Nanobody edits against a GNAT family N-acetyltransferase

Target, a GNAT family N-acetyltransferase from Chloroflexota (possibly one domain of it): MKVKPATVDDETCLLELMWESHVEESADSPEEWATTKTAIRKLLRDHQAGEAFILYNDAGEPVGYMILCRGFSLDYGGYFTWLEESYIRHAEHARFRDKRYSPE

Starting nanobody, numbered sequentially along its chain: QVQLQESGGGLVQAGGSLRLSCAASGIIIVGLAKAWYRQTPGKQRERIAIIKPGGSTDYVDSVKGRFTISRDDAKNTMYLQMNSLIPEDTAVYYCNLEIKGKYFGVDFWGRGTQVTVSS

The two are predicted to dock like this:
């Protein structure tokens, strides 16, 4: 059970997982999805705004993702980190509910 | 690349004090749950102190009143002040960031620093 930073080489895999997530929650318009793809391509190439992570099961298969973003808040006195999106495939929910994952 | 690096561990006499530091790089830790854990051989890693995302703190009973968790947001660093140390505090101490999603959590861990309290 592993969590790894996504690189530019992971773009297709990450977008497939995100498509699954977005379809499950609500279908995006073609324009909304194109916007998401553009944002992910930027994020994978420049980590100033945040970072994406991919979750892998014990078989080494990608099963989910996590998007962390940098925000700015007067209450936090500047920059902080927040969770923009997280997803794990439904087939993994019963096996991994409330489980904790660590990057290597 | 997210990295957490503990420092400040070592050998100390019972009744003494130590201050552990955890410097974070590759992530801004402001806004995240921040914790210290410790582990003795043969036991599970135990969370002993936490700063929750809203800023409140909590401690296990065995360290309340003796240990203080704190942070310096400008330095992207968290601390553990350990006073009135006893031999039972001997352990490897780990800093931790917890990010809790809807169905799962992710932990980032430091490599650990040894604290040894001699009688």
């Amino acid at each position: 059970m592993k969590v790894k930073p996504a690189t530019v080489d992971d773009e297709t895999c990450l977008l497939e997982l995100m498509w699954e997530s977005h379809v499950e929650e609500s279908a995006d318009s073609p324009e909304e999805w194109a916007t998401t793809k553009t944002a992910i391509r930027k994020l994978l190439r420049d980590h100033q705004a945040g970072e994406a992570f991919i979750l892998y099961n014990d078989a080494g298969e990608p099963v989910g993702y996590m998007i962390l973003c940098r925000g700015f808040s007067l209450d936090y006195g500047g920059y902080f980190t927040w969770l923009e999106e997280s997803y794990i495939r439904h087939a993994e929910h019963a096996r991994f509910r409330d489980k904790r994952y660590s990057p290597e | 690349q997210v990295q957490l690096q503990e420092s400040g561990g070592g050998l100390v006499q019972a009744g003494g004090s130590l201050r552990l530091s955890c410097a974070a790089s590759g992530i801004i830790i402001v806004g995240l749950a921040k914790a210290w854990y410790r582990q003795t051989p043969g036991k599970q890693r135990e969370r002993i102190a936490i700063i929750k995302p809203g800023g409140s703190t909590d401690y296990v009973d065995s360290v309340k009143g003796r240990f203080t968790i704190s942070r310096d947001d400008a330095k992207n660093t968290m601390y553990l002040q350990m006073n009135s140390l006893i031999p039972e505090d001997t352990a490897v101490y780990y800093c931790n960031l917890e990010i809790k999603g809807k169905y799962f959590g992710v932990d980032f861990w430091g490599r650990g620093t040894q604290v040894t309290v001699s009688s």

All structures and binding effects here are computed rather than measured, and may be mistaken.

Design 1. Should I expect I28→L with G31→L to boost binding? Prediction: No, expect a decline. In the binder's CDR1 loop, I28 lies against target R70, Y79 and F80 and has a backbone hydrogen bond to T81, while G31 only grazes target Y76 and T81. The edited binder cannot be placed reliably, so contacts cannot show which edit is responsible. The starting sequence remains the working design.

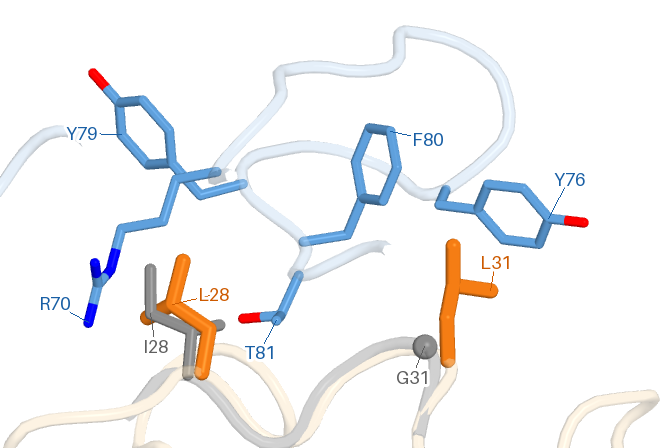
I28→L and G31→L near target R70, Y76, Y79, F80 and T81, with old side chains gray, new ones orange and target residues blue. Only one of the repeated predictions is pictured each time, with dashes for its possible hydrogen bonds; the text goes by what most predictions agree on, which may be fewer bonds.

Design 2. True or false: G105→S changes binding very little. Prediction: False; binding improves. Binder G105, in CDR3, forms backbone hydrogen bonds with target K99 and Y101. Serine keeps only the Y101 bond but rests against target R100, as binder E98 stops doing so. A small, uncharged side chain may suit this spot beside an arginine. The edit enters the working design.

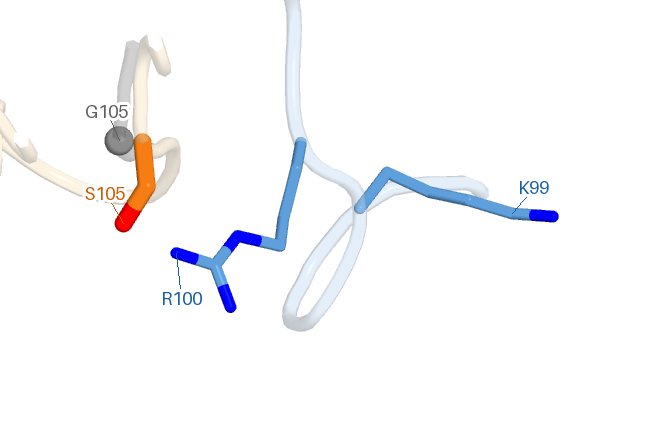
G105→S beside target K99 and R100.

Design 3. Is G101→S with Y103→K a gain or a loss for binding, in your view? Prediction: Seemingly a loss. In CDR3, S101 presses on target L83, which glycine only brushed, but K103 gives up the tyrosine's contact with target H93 and merely skims E25, S86 and Y87. The binder also moves: its I28 leaves target Y79, F80 and T81 for E51. Neither edit can be blamed alone, and both are dropped.

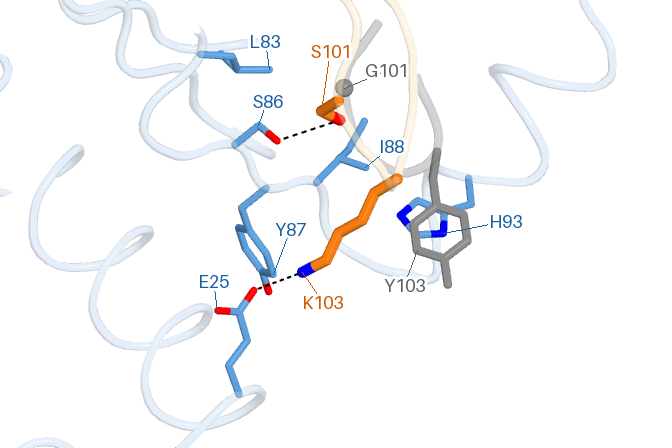
G101→S and Y103→K among target E25, L83, S86, Y87, I88 and H93.

Design 4. What is the net effect on binding of D107→Y? Prediction: A net loss. Binder D107, in CDR3, forms a salt bridge with target R100 and a backbone hydrogen bond with Y101. Tyrosine lies against target K99 and R100 but makes neither bond, and the links from binder E98 to target R100 and binder S105 to target Y101 also break. In this arrangement, ring contact apparently cannot replace that polar network. The working design keeps D107.

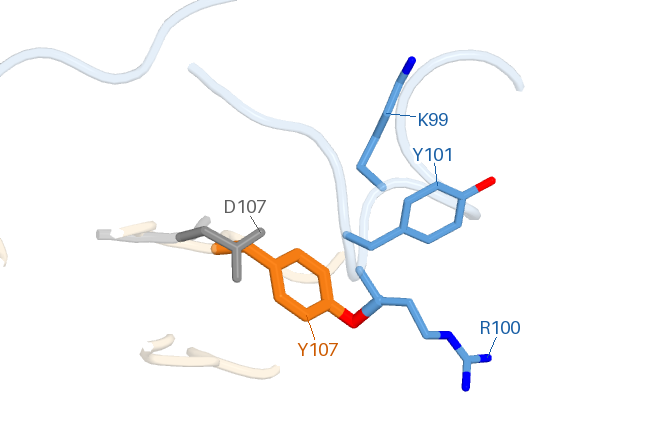
D107→Y beside target K99, R100 and Y101.

Design 5. Should I expect F104→W with F108→L to boost binding? Prediction: No, expect about the same. In CDR3, F104 nestles among target L55, S86, Y87, I88 and Y101, whereas the bulkier tryptophan only grazes L83 and S86. Binder L108 keeps target P103 but loses F53 and M66. The binder repositions, its V2 pairing with target V3 and its I27 meeting target F53, which may offset the losses. Neither edit is kept.

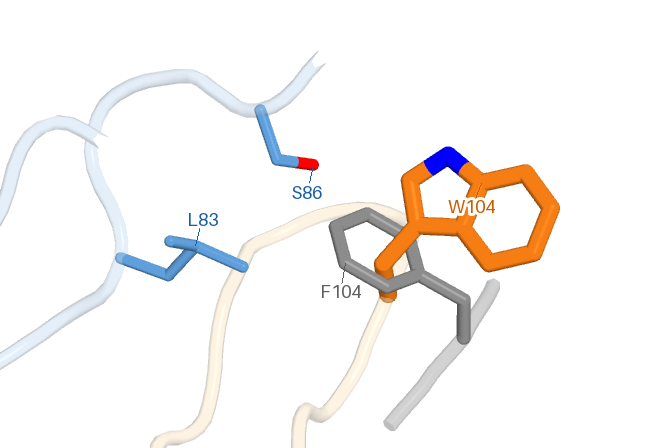
F104→W near target L83 and S86, with the old binder overlaid on the new pose.

Design 6. True or false: V30→L changes binding very little. Prediction: False; binding deteriorates. At this CDR1 position, both residues touch target Y76 and F80 and share a backbone hydrogen bond with T81. Binder W109 even gains a hydrogen bond to target S102, so the contacts do not explain the decline. The working design keeps V30.

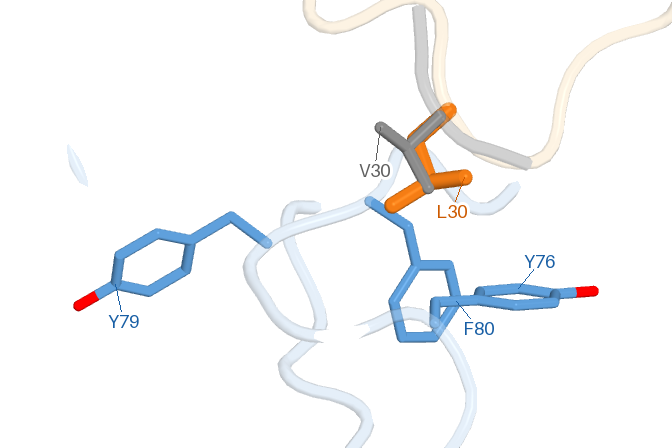
V30→L beside target Y76, Y79 and F80.

Design 7. Would you call V106→L with D107→Q a gain or a loss for binding? Prediction: Seemingly a loss. Binder V106 touches target V3 and M66, while leucine keeps only M66. Neutral Q107 forfeits the salt bridge to target R100 and the backbone bond to Y101. The binder also moves, pulling its I28 off target Y79, F80 and T81. The missing charge is a plausible cause, but the edits are not separated, and both are discarded.

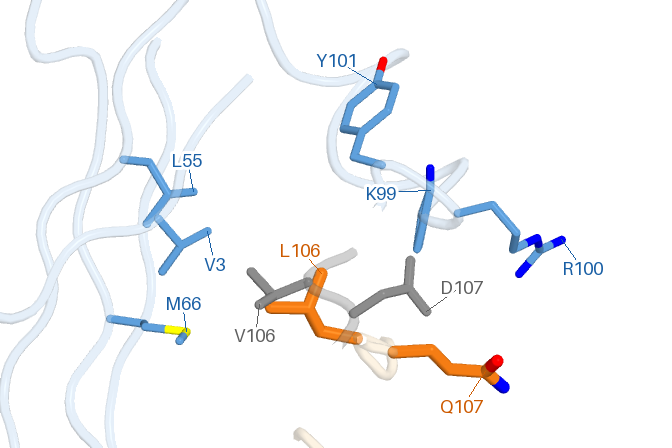
V106→L and D107→Q among target V3, L55, M66, K99, R100 and Y101.

Design 8. What is the net effect on binding of S105→K? Prediction: A net loss. Binder S105 rests on target R100 and bonds to the backbone of Y101. Lysine loses that bond and brings a positive charge close to R100, while the salt bridge between binder E98 and that arginine disappears. Repulsion probably unsettles the loop, consistent with small, neutral glycine and serine both doing better here. S105 stays.

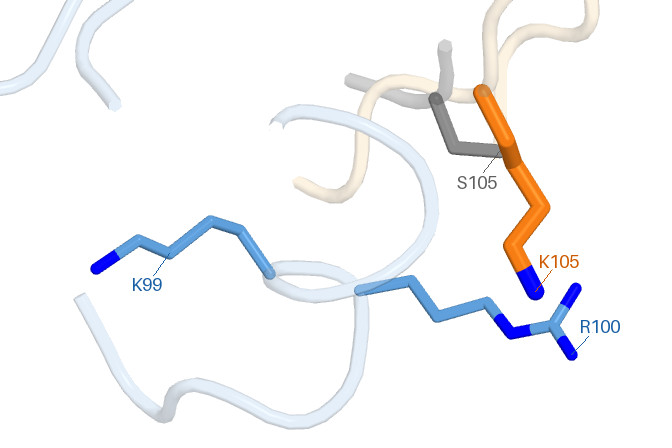
S105→K beside target K99 and R100.

Design 9. Should I expect D107→R to boost binding? Prediction: No, expect a decline. Binder D107 pairs with target R100 and the backbone of Y101, but arginine finds no lasting partner, and binder E98 also loses its salt bridge to R100. Reversing the charge likely turns attraction into repulsion, though the declines with the neutral replacements suggest that losing the aspartate's bonds is already costly in this arrangement. The edit is dropped.

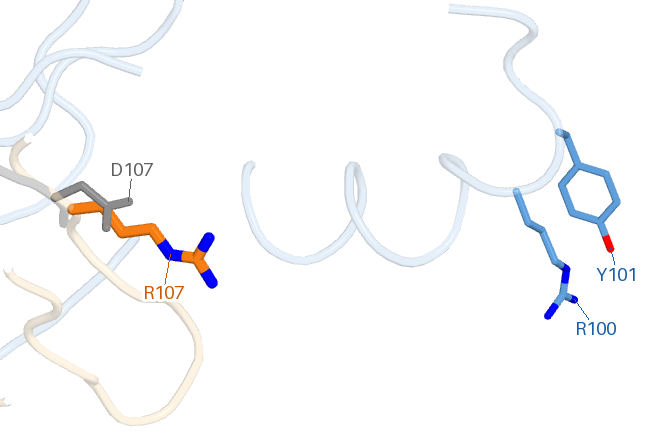
D107→R near target R100 and Y101.

Design 10. True or false: I28→N with D107→Y changes binding very little. Prediction: False; binding improves. Binder N28 gives up the isoleucine's hold on target Y79, F80 and T81 and only brushes R70, while Y107 trades the aspartate's bonds for a glancing contact with target R100. The binder settles differently: its Q1 meets target K2 and K4, its V2 pairs backbones with target V3, and its V30 leaves target Y76 and F80. Since D107→Y alone is unfavorable, I28→N makes the difference in this pair, perhaps by favoring the new placement, but it is not tested alone. Both edits enter the working design.

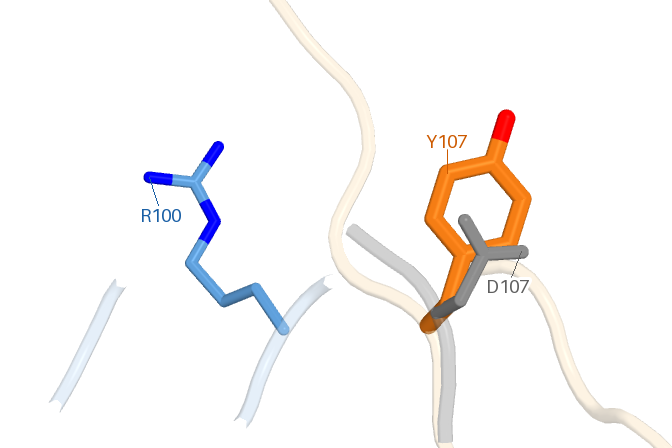
D107→Y near target R100, with the old binder overlaid on the new pose.

Design 11. Is I27→F a gain or a loss for binding, in your view? Prediction: Seemingly a large loss. Binder I27, in CDR1, lies against target F53, and phenylalanine does too. However, the binder shifts, parting its Q1 from target K4 and its P53 from target Y76, while CDR3 picks up target S102 and E104. The larger ring may be too bulky to preserve the previous fit. I27 stays.

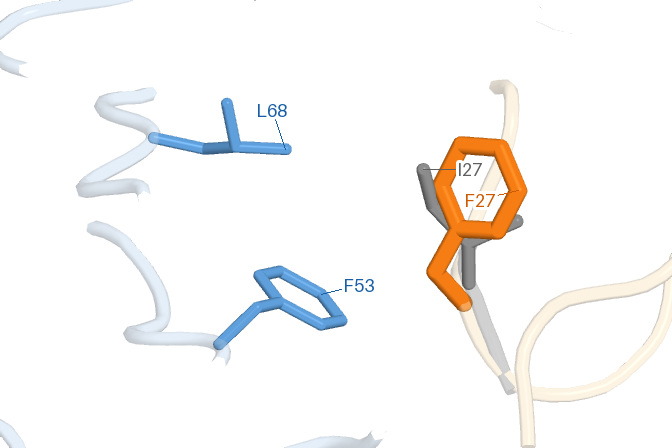
I27→F beside target F53 and L68.

Design 12. What is the net effect on binding of K34→M? Prediction: A net gain. Neither lysine nor methionine at this CDR1 position keeps in contact with the target. Elsewhere, binder N28 gains a hydrogen bond involving the backbone with target E51, and binder Q1 lets go of target K4. The contacts offer no direct explanation, though an uncharged residue might support the binder's loops better. M34 joins the working design.

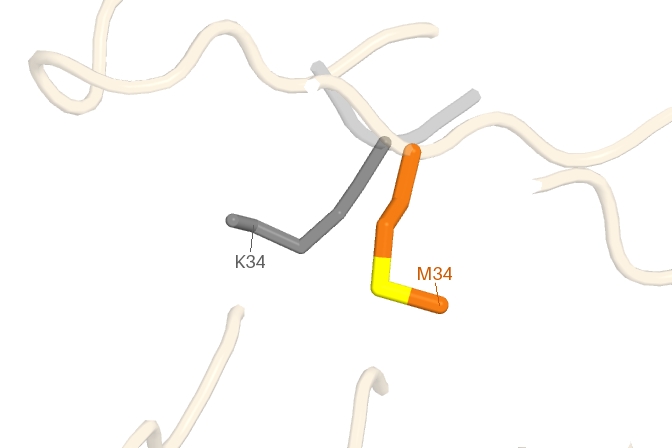
K34→M, with no target residue close enough to be drawn.

Design 13. Should I expect V30→W with I99→F to boost binding? Prediction: No, expect a steep decline. Binder W30 keeps the valine's contacts with target Y79 and T81 and adds R70, while F99, in CDR3, touches target L68 and L83 as isoleucine does. But binder K100 loses target F80 and its backbone bond to L83, and binder N28 loses target E51. New CDR3 bonds to target E25 evidently do not compensate. Either ring, or both, may crowd the interface, and neither is kept.

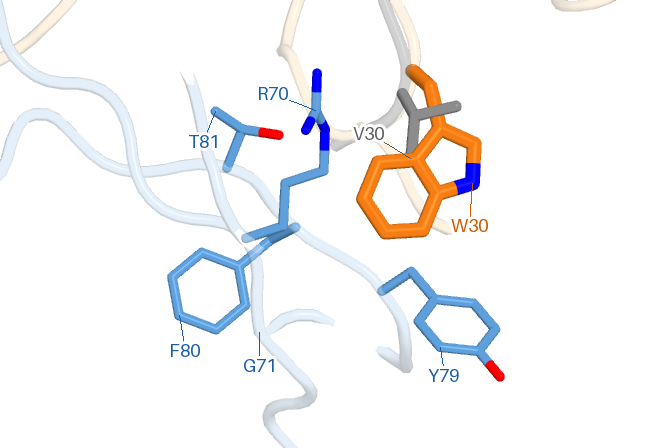
V30→W among target R70, G71, Y79, F80 and T81.

Design 14. True or false: G101→Q changes binding very little. Prediction: False; binding deteriorates. Binder G101 only skims target L83. Glutamine makes fuller contact there, but binder V106 comes away from target M66. CDR3 may need glycine's small size or flexibility, which would also fit the earlier decline when serine is introduced alongside another edit. G101 stays.

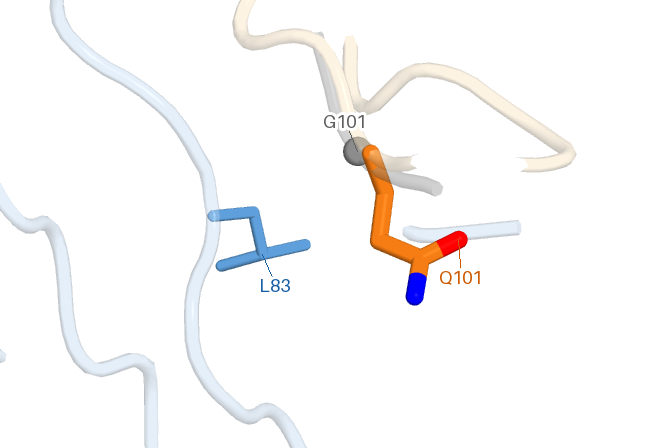
G101→Q beside target L83.

Design 15. Would you call V30→I a gain or a loss for binding? Prediction: Seemingly neither; a wash. Isoleucine preserves the valine's contact with target Y79 and backbone hydrogen bond to T81, and also reaches R70. Both side chains branch close to the backbone, so they probably fit alike, and the extra carbon brings no clear benefit. The working design keeps V30.

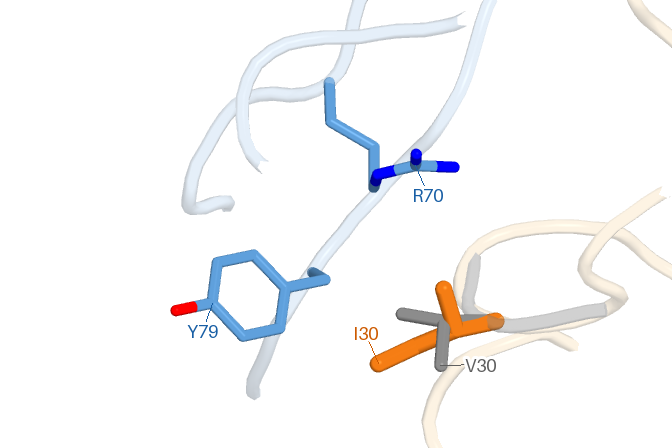
V30→I beside target R70 and Y79.

Design 16. What is the net effect on binding of P53→W? Prediction: A net loss. Binder P53, in CDR2, sits against target Y76 and F80, and tryptophan touches the same residues, so the contacts leave the decline unexplained. Proline's rigidity may help shape the loop. The edit is dropped.

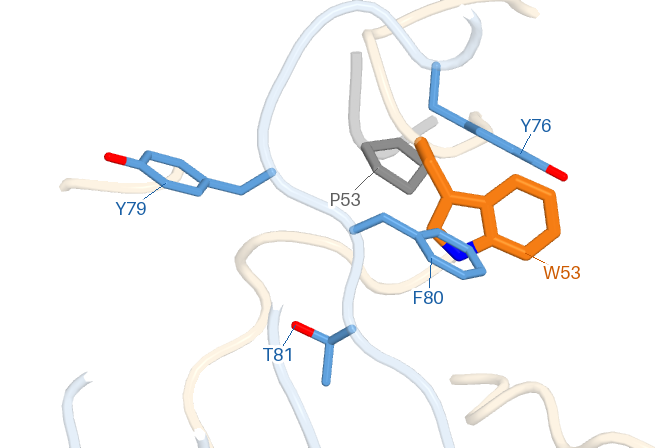
P53→W among target Y76, Y79, F80 and T81.

The best design overall carries I28→N, K34→M, G105→S and D107→Y. It is predicted to bind far better than the start, and its interface is modelled with confidence.

Final sequence: QVQLQESGGGLVQAGGSLRLSCAASGINIVGLAMAWYRQTPGKQRERIAIIKPGGSTDYVDSVKGRFTISRDDAKNTMYLQMNSLIPEDTAVYYCNLEIKGKYFSVYFWGRGTQVTVSS

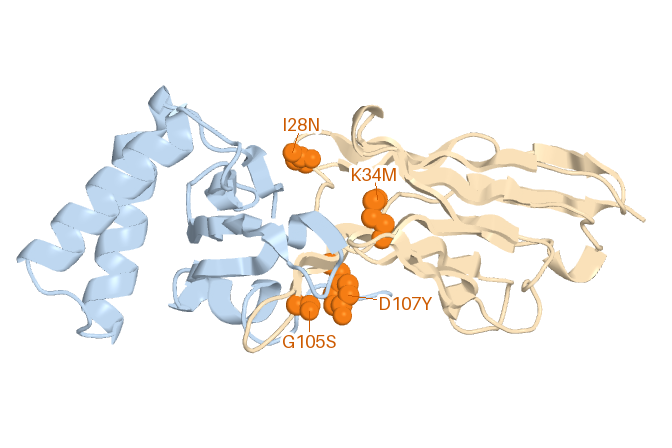
The final complex, with the target pale blue, the binder pale orange and side chains that differ from the start as orange spheres.

What does this target want from a binder? The predictions favor backbone pairing supported by well-fitted nonpolar side chains. Binder V2, G31, G54 and K100 pair backbones with target V3, T81, Y76 and L83, respectively, and binder N28 bonds to target E51. Compact hydrophobic residues cover the target's rings: V2 and I27 on F53, valine or isoleucine at 30 on Y79, and P53 on Y76 and F80. In CDR3, I99 and F104 meet target L83, I99 also reaches L68, and V106 and F108 cover target M66.

The predictions also favor glycine at binder position 101, serine at 105 and methionine at 34, although none is a main contact in the final complex. They disfavor large rings at 27 and 53, the pairing of W30 with F99, leucine at 30 in the earlier arrangement, and positive charge at 105 or 107 near target R100. Aspartate is favored at 107 while I28 is present, whereas tyrosine there comes out ahead only in the company of N28.